Student: Which surface does this nanobody cover? The target is the alanine racemase N-terminal domain-containing protein from Limosilactobacillus reuteri.

Target sequence: MDKKHGELPADINWYMIGHLQRNKVKYIANYVTMIQSVDSLKLMNTIEKEGKKHDRIIPILIEVNVGEEESKFGVKPTLQDCMELAEASLQLPHVKLRGLMTSAPYYDDPEKTRPIFRRLRELRDKMNKQNDQLKLDVLSMGMTHDYEIAVEEGSTCVRVGTAIFCPRDYSNRQY

Starting nanobody: DVQLQASGGGSVQAGGSLRLSCVASQNLSTINFFGWYRQVPGSQRERVALIFVALASAAGSVEGRFTISRDNAKNSIYLQMNNLKPEDSAVYYCRAFKQPEYWGQGTQVTVSS

Here is the predicted structure of the unmutated complex.
């Protein structure tokens, strides 16, 4: 990327959706709007450390591998594995867990993604019922080929082309 | 609780146009996504168009002919339907994607050859 962050308009929202290596967190911590690819406690602790350095509460999503594909990132799509990370986040003052993220496989018939998106929504709802301090309100799911289905199943943030469409209130939260 | 009132249906000859309206009982600025669906007797409702934040789309069967839009100042969602065909005849419903989801009561569109 040839452009530096400081050359962009101040109102641009920066979402980190791709896999994020721990040693790269420091480069985005002072401006990232939300990190959507958190799948380990080690990464979450690194985000906490960098948030403290910049006096920021950094919003995050847990990435869940709903399809359980060996080549995909994300935690296992079980209530136990997701709750383990979610409850750890409650002990980290510079991290705010807002919800879950998943990427569905590409299908020629995008209706085949509907069960994947439903599973993520149901998982988020179960987590909220198990611990009412979480109050998870974000589902980041749906891409160019399947976002209409994702929205029908409750997506709040979609990724179409090179753009990310989320409600503006994610960027305006005060911590 | 959101109440949606759909209107603007009617009878029209093939090739004609209609504009459907959906008026919400609450301020639309707090609701980020809406859709238009249609249903013929004996079938499930099918998505015709949706709007999500700033993103709008139409189903392939109506692409290029139907356009969804919103006017937050009037608390309204619209479906502009052009070049109507007899297979577009259905009851059209508007939907707000909020938990729980909300549906309008429907408005009939009838397209004659």
């Amino acid at each position: 990327m040839d452009k530096k962050h400081g050359e962009l308009p101040a109102d641009i929202n920066w979402y980190m959706i791709g896999h994020l290596q721990r040693n790269k967190v420091k480069y985005i911590a002072n401006y990232v709007t939300m990190i959507q690819s958190v799948d380990s406690l080690k990464l979450m602790n690194t985000i906490e450390k960098e948030g403290k350095k910049h006096d920021r509460i950094i919003p995050i999503l847990i990435e869940v591998n709903v399809g359980e594909e060996e080549s995909k990132f994300g935690v296992k799509p079980t209530l136990q594995d997701c709750m383990e990370l979610a409850e750890a986040s409650l002990q980290l003052p510079h991290v705010k867990l807002r919800g879950l993220m998943t990427s569905a496989p590409y299908y020629d018939d995008p209706e085949k993604t509907r069960p994947i998106f439903r599973r993520l929504r149901e998982l988020r709802d179960k987590m909220n019922k198990q611990n009412d301090q979480l109050k998870l309100d974000v589902l980041s799911m749906g891409m160019t080929h399947d976002y209409e289905i994702a929205v029908e199943e409750g997506s709040t943030c979609v990724r179409v082309g090179t753009a990310i469409f989320c409600p503006r209130d994610y960027s305006n939260r005060q911590y | 609780d959101v109440q949606l009132q759909a209107s603007g249906g009617g009878s029209v000859q093939a090739g004609g146009s209609l504009r459907l309206s959906c008026v919400a009982s609450q301020n639309l600025s707090t609701i980020n996504f809406f859709g238009w669906y249609r249903q013929v007797p004996g079938s499930q409702r099918e998505r015709v168009a949706l709007i999500f934040v700033a993103l709008a789309s139409a189903a392939g069967s109506v692409e290029g002919r139907f356009t969804i839009s919103r006017d937050n100042a009037k608390n309204s969602i619209y479906l502009q339907m052009n070049n109507l065909k007899p297979e577009d005849s259905a009851v059209y419903y508007c939907r707000a994607f909020k938990q729980p989801e909300y549906w309008g009561q429907g408005t009939q569109v009838t397209v004659s050859s």

Tutor: It covers target helix residues Y147, E148, V151 and E152, loop residue T156, strand residues V158, V160 and F165, and nearby P167. Numbering runs sequentially along each chain, without an antibody scheme, so residues above 113 belong to the target and all substitutions to the binder. Every structure and effect here is computed, not measured.

Student: What does the first trial, N32I + L50I + F52Y + L55W, do?

Tutor: It is predicted to be deleterious. In CDR2, F52 lies against target V151, T156, V158 and F165. Tyrosine keeps only F165 of these, while touching C166 and hydrogen bonding to its backbone. W55 retains leucine's partners, and I32 and I50 add contacts, but the pose shifts. The hydroxyl may suit this nonpolar patch poorly. The starting design remains the current lead.

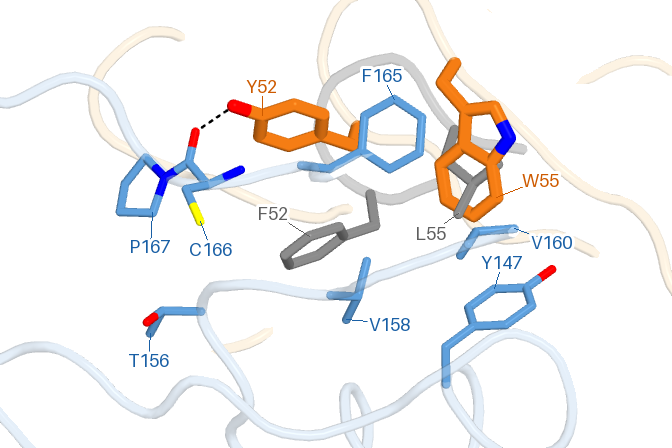
F52Y + L55W near target V158, F165 and C166, with old side chains gray, new ones orange and target residues blue. Each close-up shows one of several predicted models, with close polar atoms joined by dashes; some don't hold up in repeat predictions, and the text doesn't count them.

Student: And F33S + L55F + R95K?

Tutor: That is predicted to be neutral, so the current lead stays. In CDR1, serine only grazes target V151, where F33 rested, while binder L50 picks up that contact. F55 keeps V160 and F165 but loses Y147, and K95 drops a faint contact with E152. The ring at 33 seems dispensable.

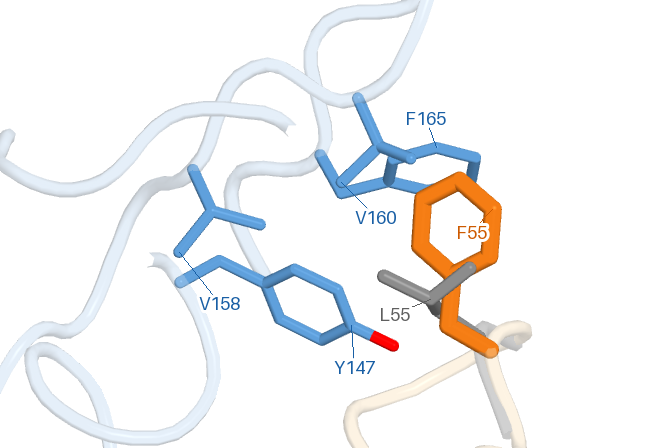
L55F beside target Y147, V160 and F165.

Student: What about I31F + A54E + A56I?

Tutor: This is expected to enhance affinity and becomes the current lead. E54 reaches target F165, which alanine did not, perhaps through its methylene groups. Position 31 stays off the target, and 56 still only brushes Y147. Elsewhere, binder F52 adds S155, and in CDR3, R95 hydrogen bonds to the E152 backbone and Q99 to R124. No single substitution can take the credit.

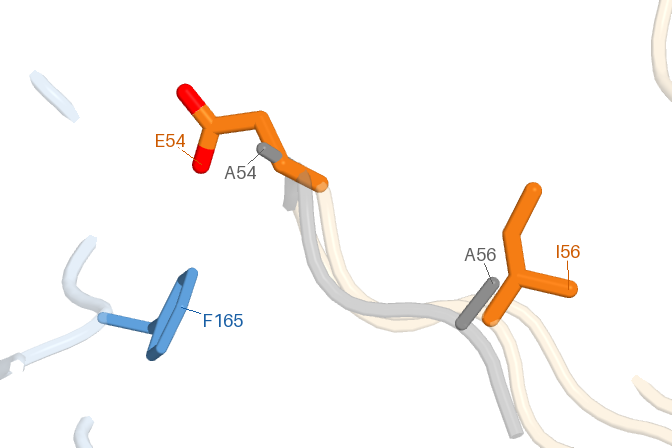
A54E + A56I with target F165.

Student: How does F52V + L55Q + F97E + Q99N fare?

Tutor: It is expected to be a much weaker binder, and no reliable pose emerges. In the current lead, F52 and L55 cover the nonpolar patch around target F165, F97 touches G154, and Q99 hydrogen bonds to R124 and D125. Smaller or more polar replacements plausibly undermine several supports together.

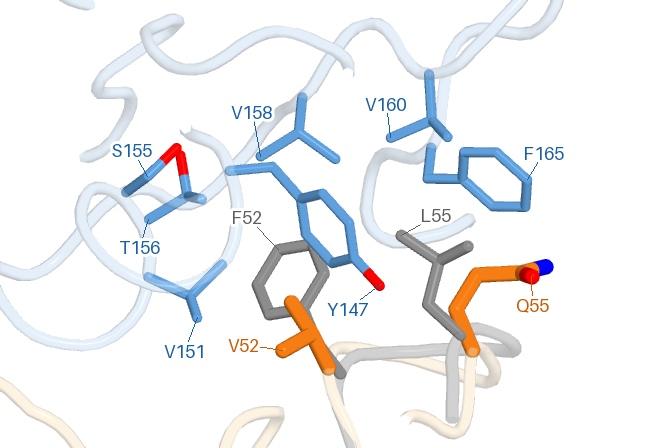
F52V + L55Q laid onto the earlier pose, near target Y147, V158 and F165.

Student: What happens with F52L + L55G + F97Q?

Tutor: The prediction is strongly deleterious. L52 holds target V158 and F165 and gains Y147, but gives up V151, S155 and T156. Glycine has no side chain to replace L55's contacts, while Q97 still meets G154. The pose moves, probably because CDR2 has lost hydrophobic bulk.

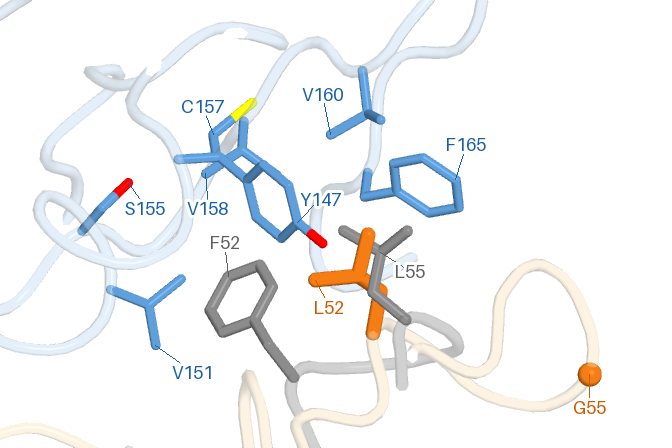
F52L + L55G among target Y147, V151, V158 and F165.

Student: And N32T + F52A + S57G?

Tutor: Affinity is expected to fall sharply. A52 retains only target F165, and G57 loses serine's hydrogen bond to E148. T32 is as peripheral as asparagine was. In the shifted pose, even the unchanged L55 leaves Y147 and V160, suggesting that positions 52 and 57 help seat the loop.

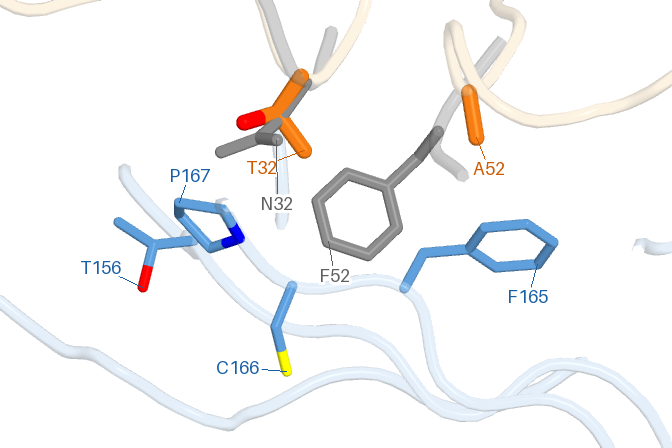
F52A + N32T near target T156, F165 and P167, with the old binder laid onto the new pose.

Student: What does V53M + S57D + Q99K give?

Tutor: A far weaker binder is expected, with no dependable placement. V53 only skimmed target C166 and P167. Aspartate would put a negative charge where S57 bonds to E148, and lysine a positive one near R124, though D125 is also close. Repulsion is possible but remains an inference.

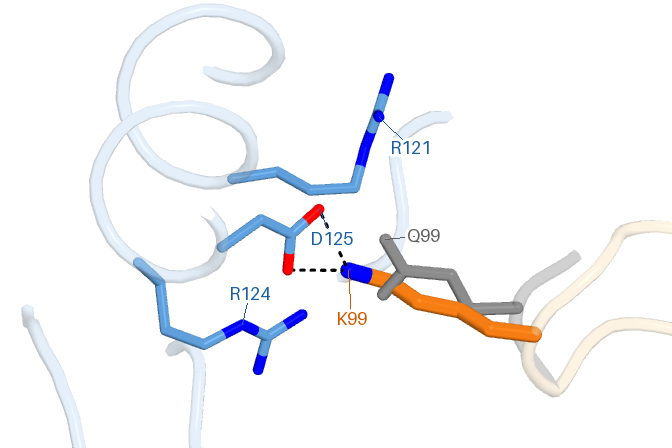
Q99K near target R121, R124 and D125.

Student: How about L50F + L55F + R95D?

Tutor: This is predicted to be highly deleterious, and the pose is uncertain. L50 lay against target E148, and R95 bonded to the backbone of E152, so aspartate would bring an acid toward an acidic helix. L55F appeared in a neutral trial, making the other two likelier suspects.

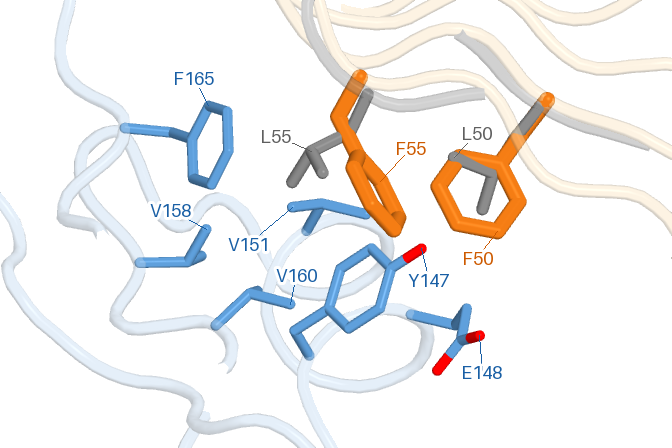
L55F + L50F laid onto the earlier pose, near target Y147, E148 and F165.

Student: And F33Y + L50F + L55G?

Tutor: These are expected to reduce affinity greatly. Y33 adds target E152 and F50 adds V151, but G55 abandons Y147 and V160 and scarcely reaches F165. Binder E54 loses F165 too. Extra contact with the helix apparently cannot compensate for uncovering the strands.

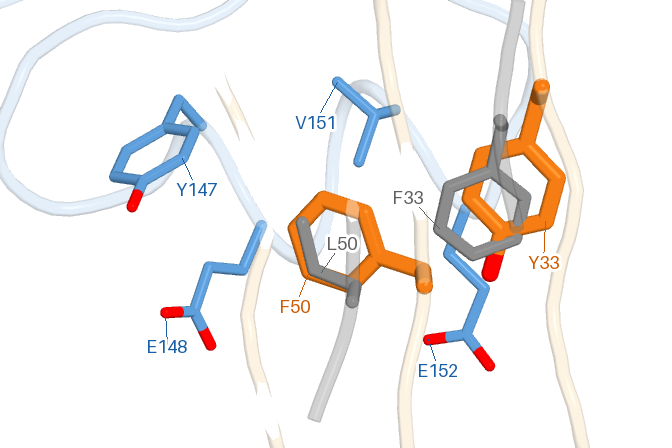
L50F + F33Y against target E148, V151 and E152.

Student: What follows from F52V + L55W + Q99Y?

Tutor: A much weaker binder is predicted. V52 touches only target Y147 and F165, W55 loses Y147, and Y99 forfeits the hydrogen bonds to R124 and D125. A larger ring at 55 does not seem to replace the one removed from 52.

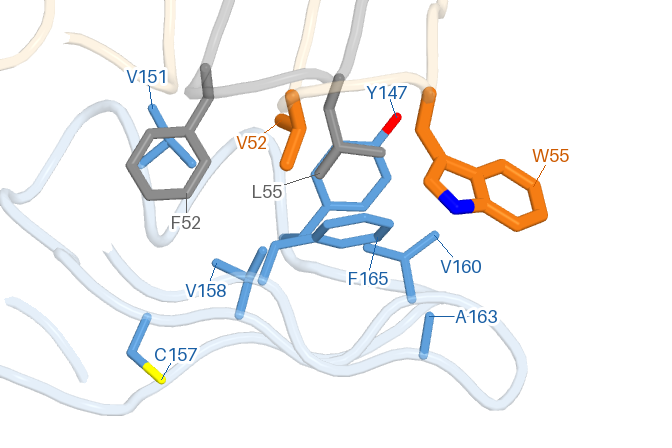
F52V + L55W near target Y147, V158, V160 and F165.

Student: What about N32E + F33V + L50I + F52N?

Tutor: The set is predicted to be severely deleterious, leaving no trustworthy pose. N32 was marginal, F33 touched target V151, and L50 touched E148. Asparagine at 52 would offer a small polar amide to a mostly nonpolar patch, a plausible cause that cannot be isolated here.

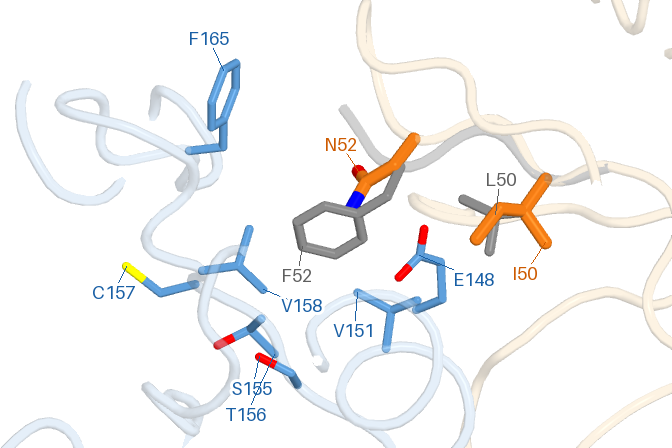
F52N + L50I laid onto the earlier pose, near target E148, V151, V158 and F165.

Student: And F33Y + S57R?

Tutor: The pair is expected to reduce affinity. Y33 keeps target V151, while R57 hydrogen bonds to Y147 instead of E148. Arginine might seem a natural partner for glutamate, yet no salt bridge from it appears. Serine's short hydroxyl may simply fit better.

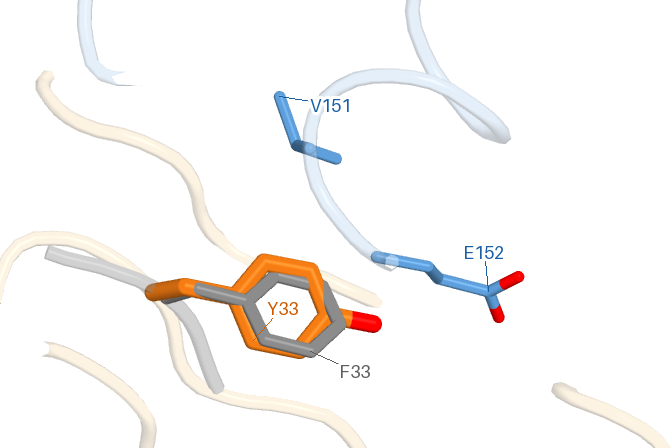
F33Y beside target V151 and E152.

Student: How does L50V + L55F + R95P do?

Tutor: It is expected to be a far weaker binder. The shorter V50 no longer reaches target E148, and F55 loses V160. Proline removes R95's hydrogen bond to the E152 backbone and might also distort the base of CDR3.

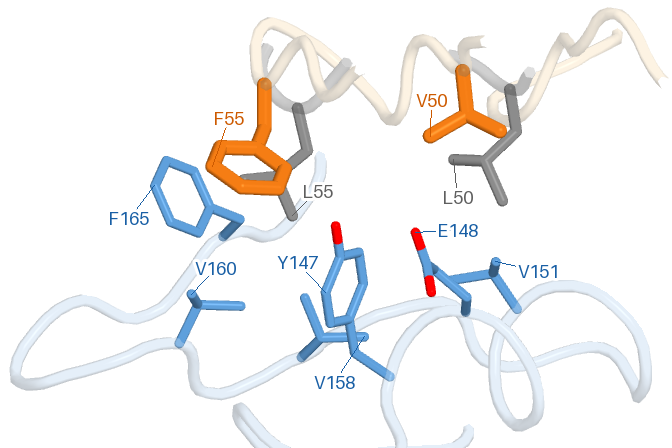
L55F + L50V near target Y147, E148, V160 and F165.

Student: What about S29L + V53A + P100E + E101S?

Tutor: This is predicted to be beneficial and becomes the current lead. Only position 53 meets the target, with alanine settling against P167, which valine merely grazed. The pose shifts: binder F52 gains P167, L50 gains V151 and F33 gains E152, while F52 leaves S155 and the R95 bond to E152 and Q99 bond to R124 disappear. A smaller residue may let CDR2 sit closer, though the other substitutions could act indirectly.

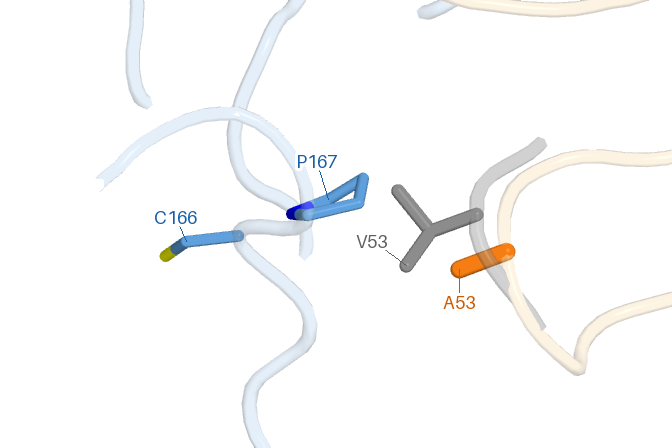
V53A beside target C166 and P167.

Student: And N32I + F33I + R95Y?

Tutor: A large loss of affinity is expected, with no credible pose. In the current lead, N32 hydrogen bonds to target R168, which isoleucine's side chain cannot do. F33 rests against V151 and E152, and R95 lightly touches E152. These contacts do not reveal which substitution matters most.

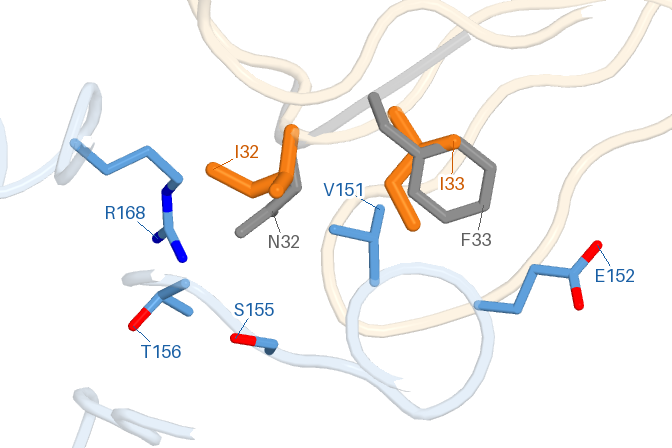
N32I + F33I laid onto the earlier pose, near target V151, E152 and R168.

Student: What does L28I + F33A do?

Tutor: It is expected to be a stronger binder and becomes the current lead. Position 28 stays off the target, and A33 keeps only a faint touch of V151. As the pose shifts, binder A53 gains F165, and F97 moves from G154 to E152. Removing the ring may allow closer seating, but the contacts do not fully explain the gain.

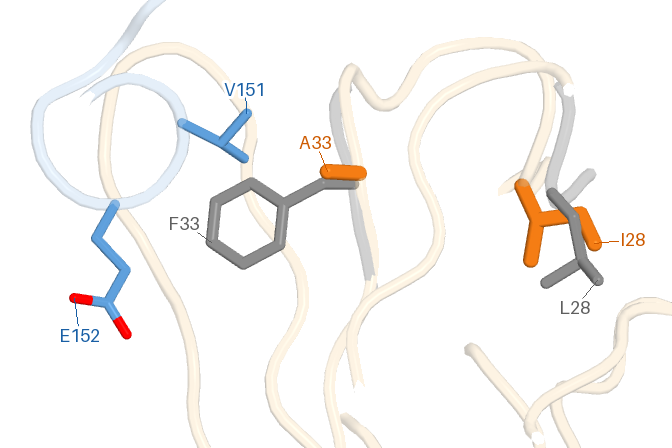
F33A + L28I with target V151 and E152.

Student: Which design is best overall?

Tutor: That last one, carrying L28I + S29L + I31F + F33A + V53A + A54E + A56I + P100E + E101S. It is predicted to be a far stronger binder than the start, with a confidently modelled interface.

Final sequence: DVQLQASGGGSVQAGGSLRLSCVASQNILTFNAFGWYRQVPGSQRERVALIFAELISAAGSVEGRFTISRDNAKNSIYLQMNNLKPEDSAVYYCRAFKQESYWGQGTQVTVSS

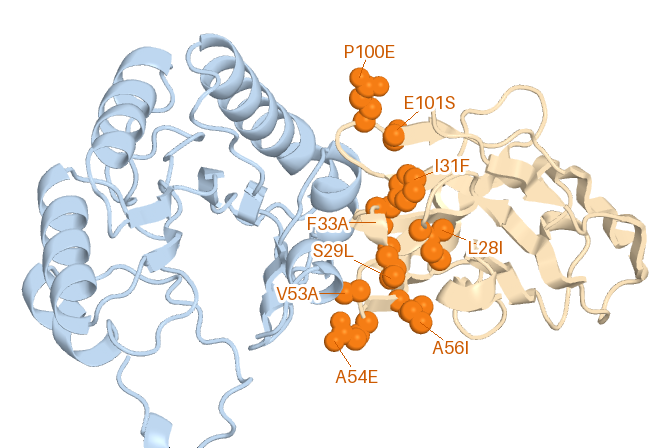
The final complex, with the target pale blue, the binder pale orange and side chains that differ from the start as orange spheres.

Student: So what does this target want from a binder?

Tutor: The predictions favor a hydrophobic CDR2 core: phenylalanine at 52 across target V151, T156, C157, V158, F165 and P167, and leucine at 55 against Y147, V160 and F165. Alanine at 53 and glutamate at 54 add contact with F165. Along the acidic helix, they favor keeping binder L50 against E148 and V151, S57 hydrogen bonded to E148, and F97 against E152. Framework Y37 and R47, never varied, give E152 a hydrogen bond and a salt bridge. Position 33 can be small.

They disfavor replacing F52, putting glycine or glutamine at 55, changing L50 or S57, and placing aspartate, proline or tyrosine at 95. Since substitutions always came in groups, these preferences are inferred from patterns across trials.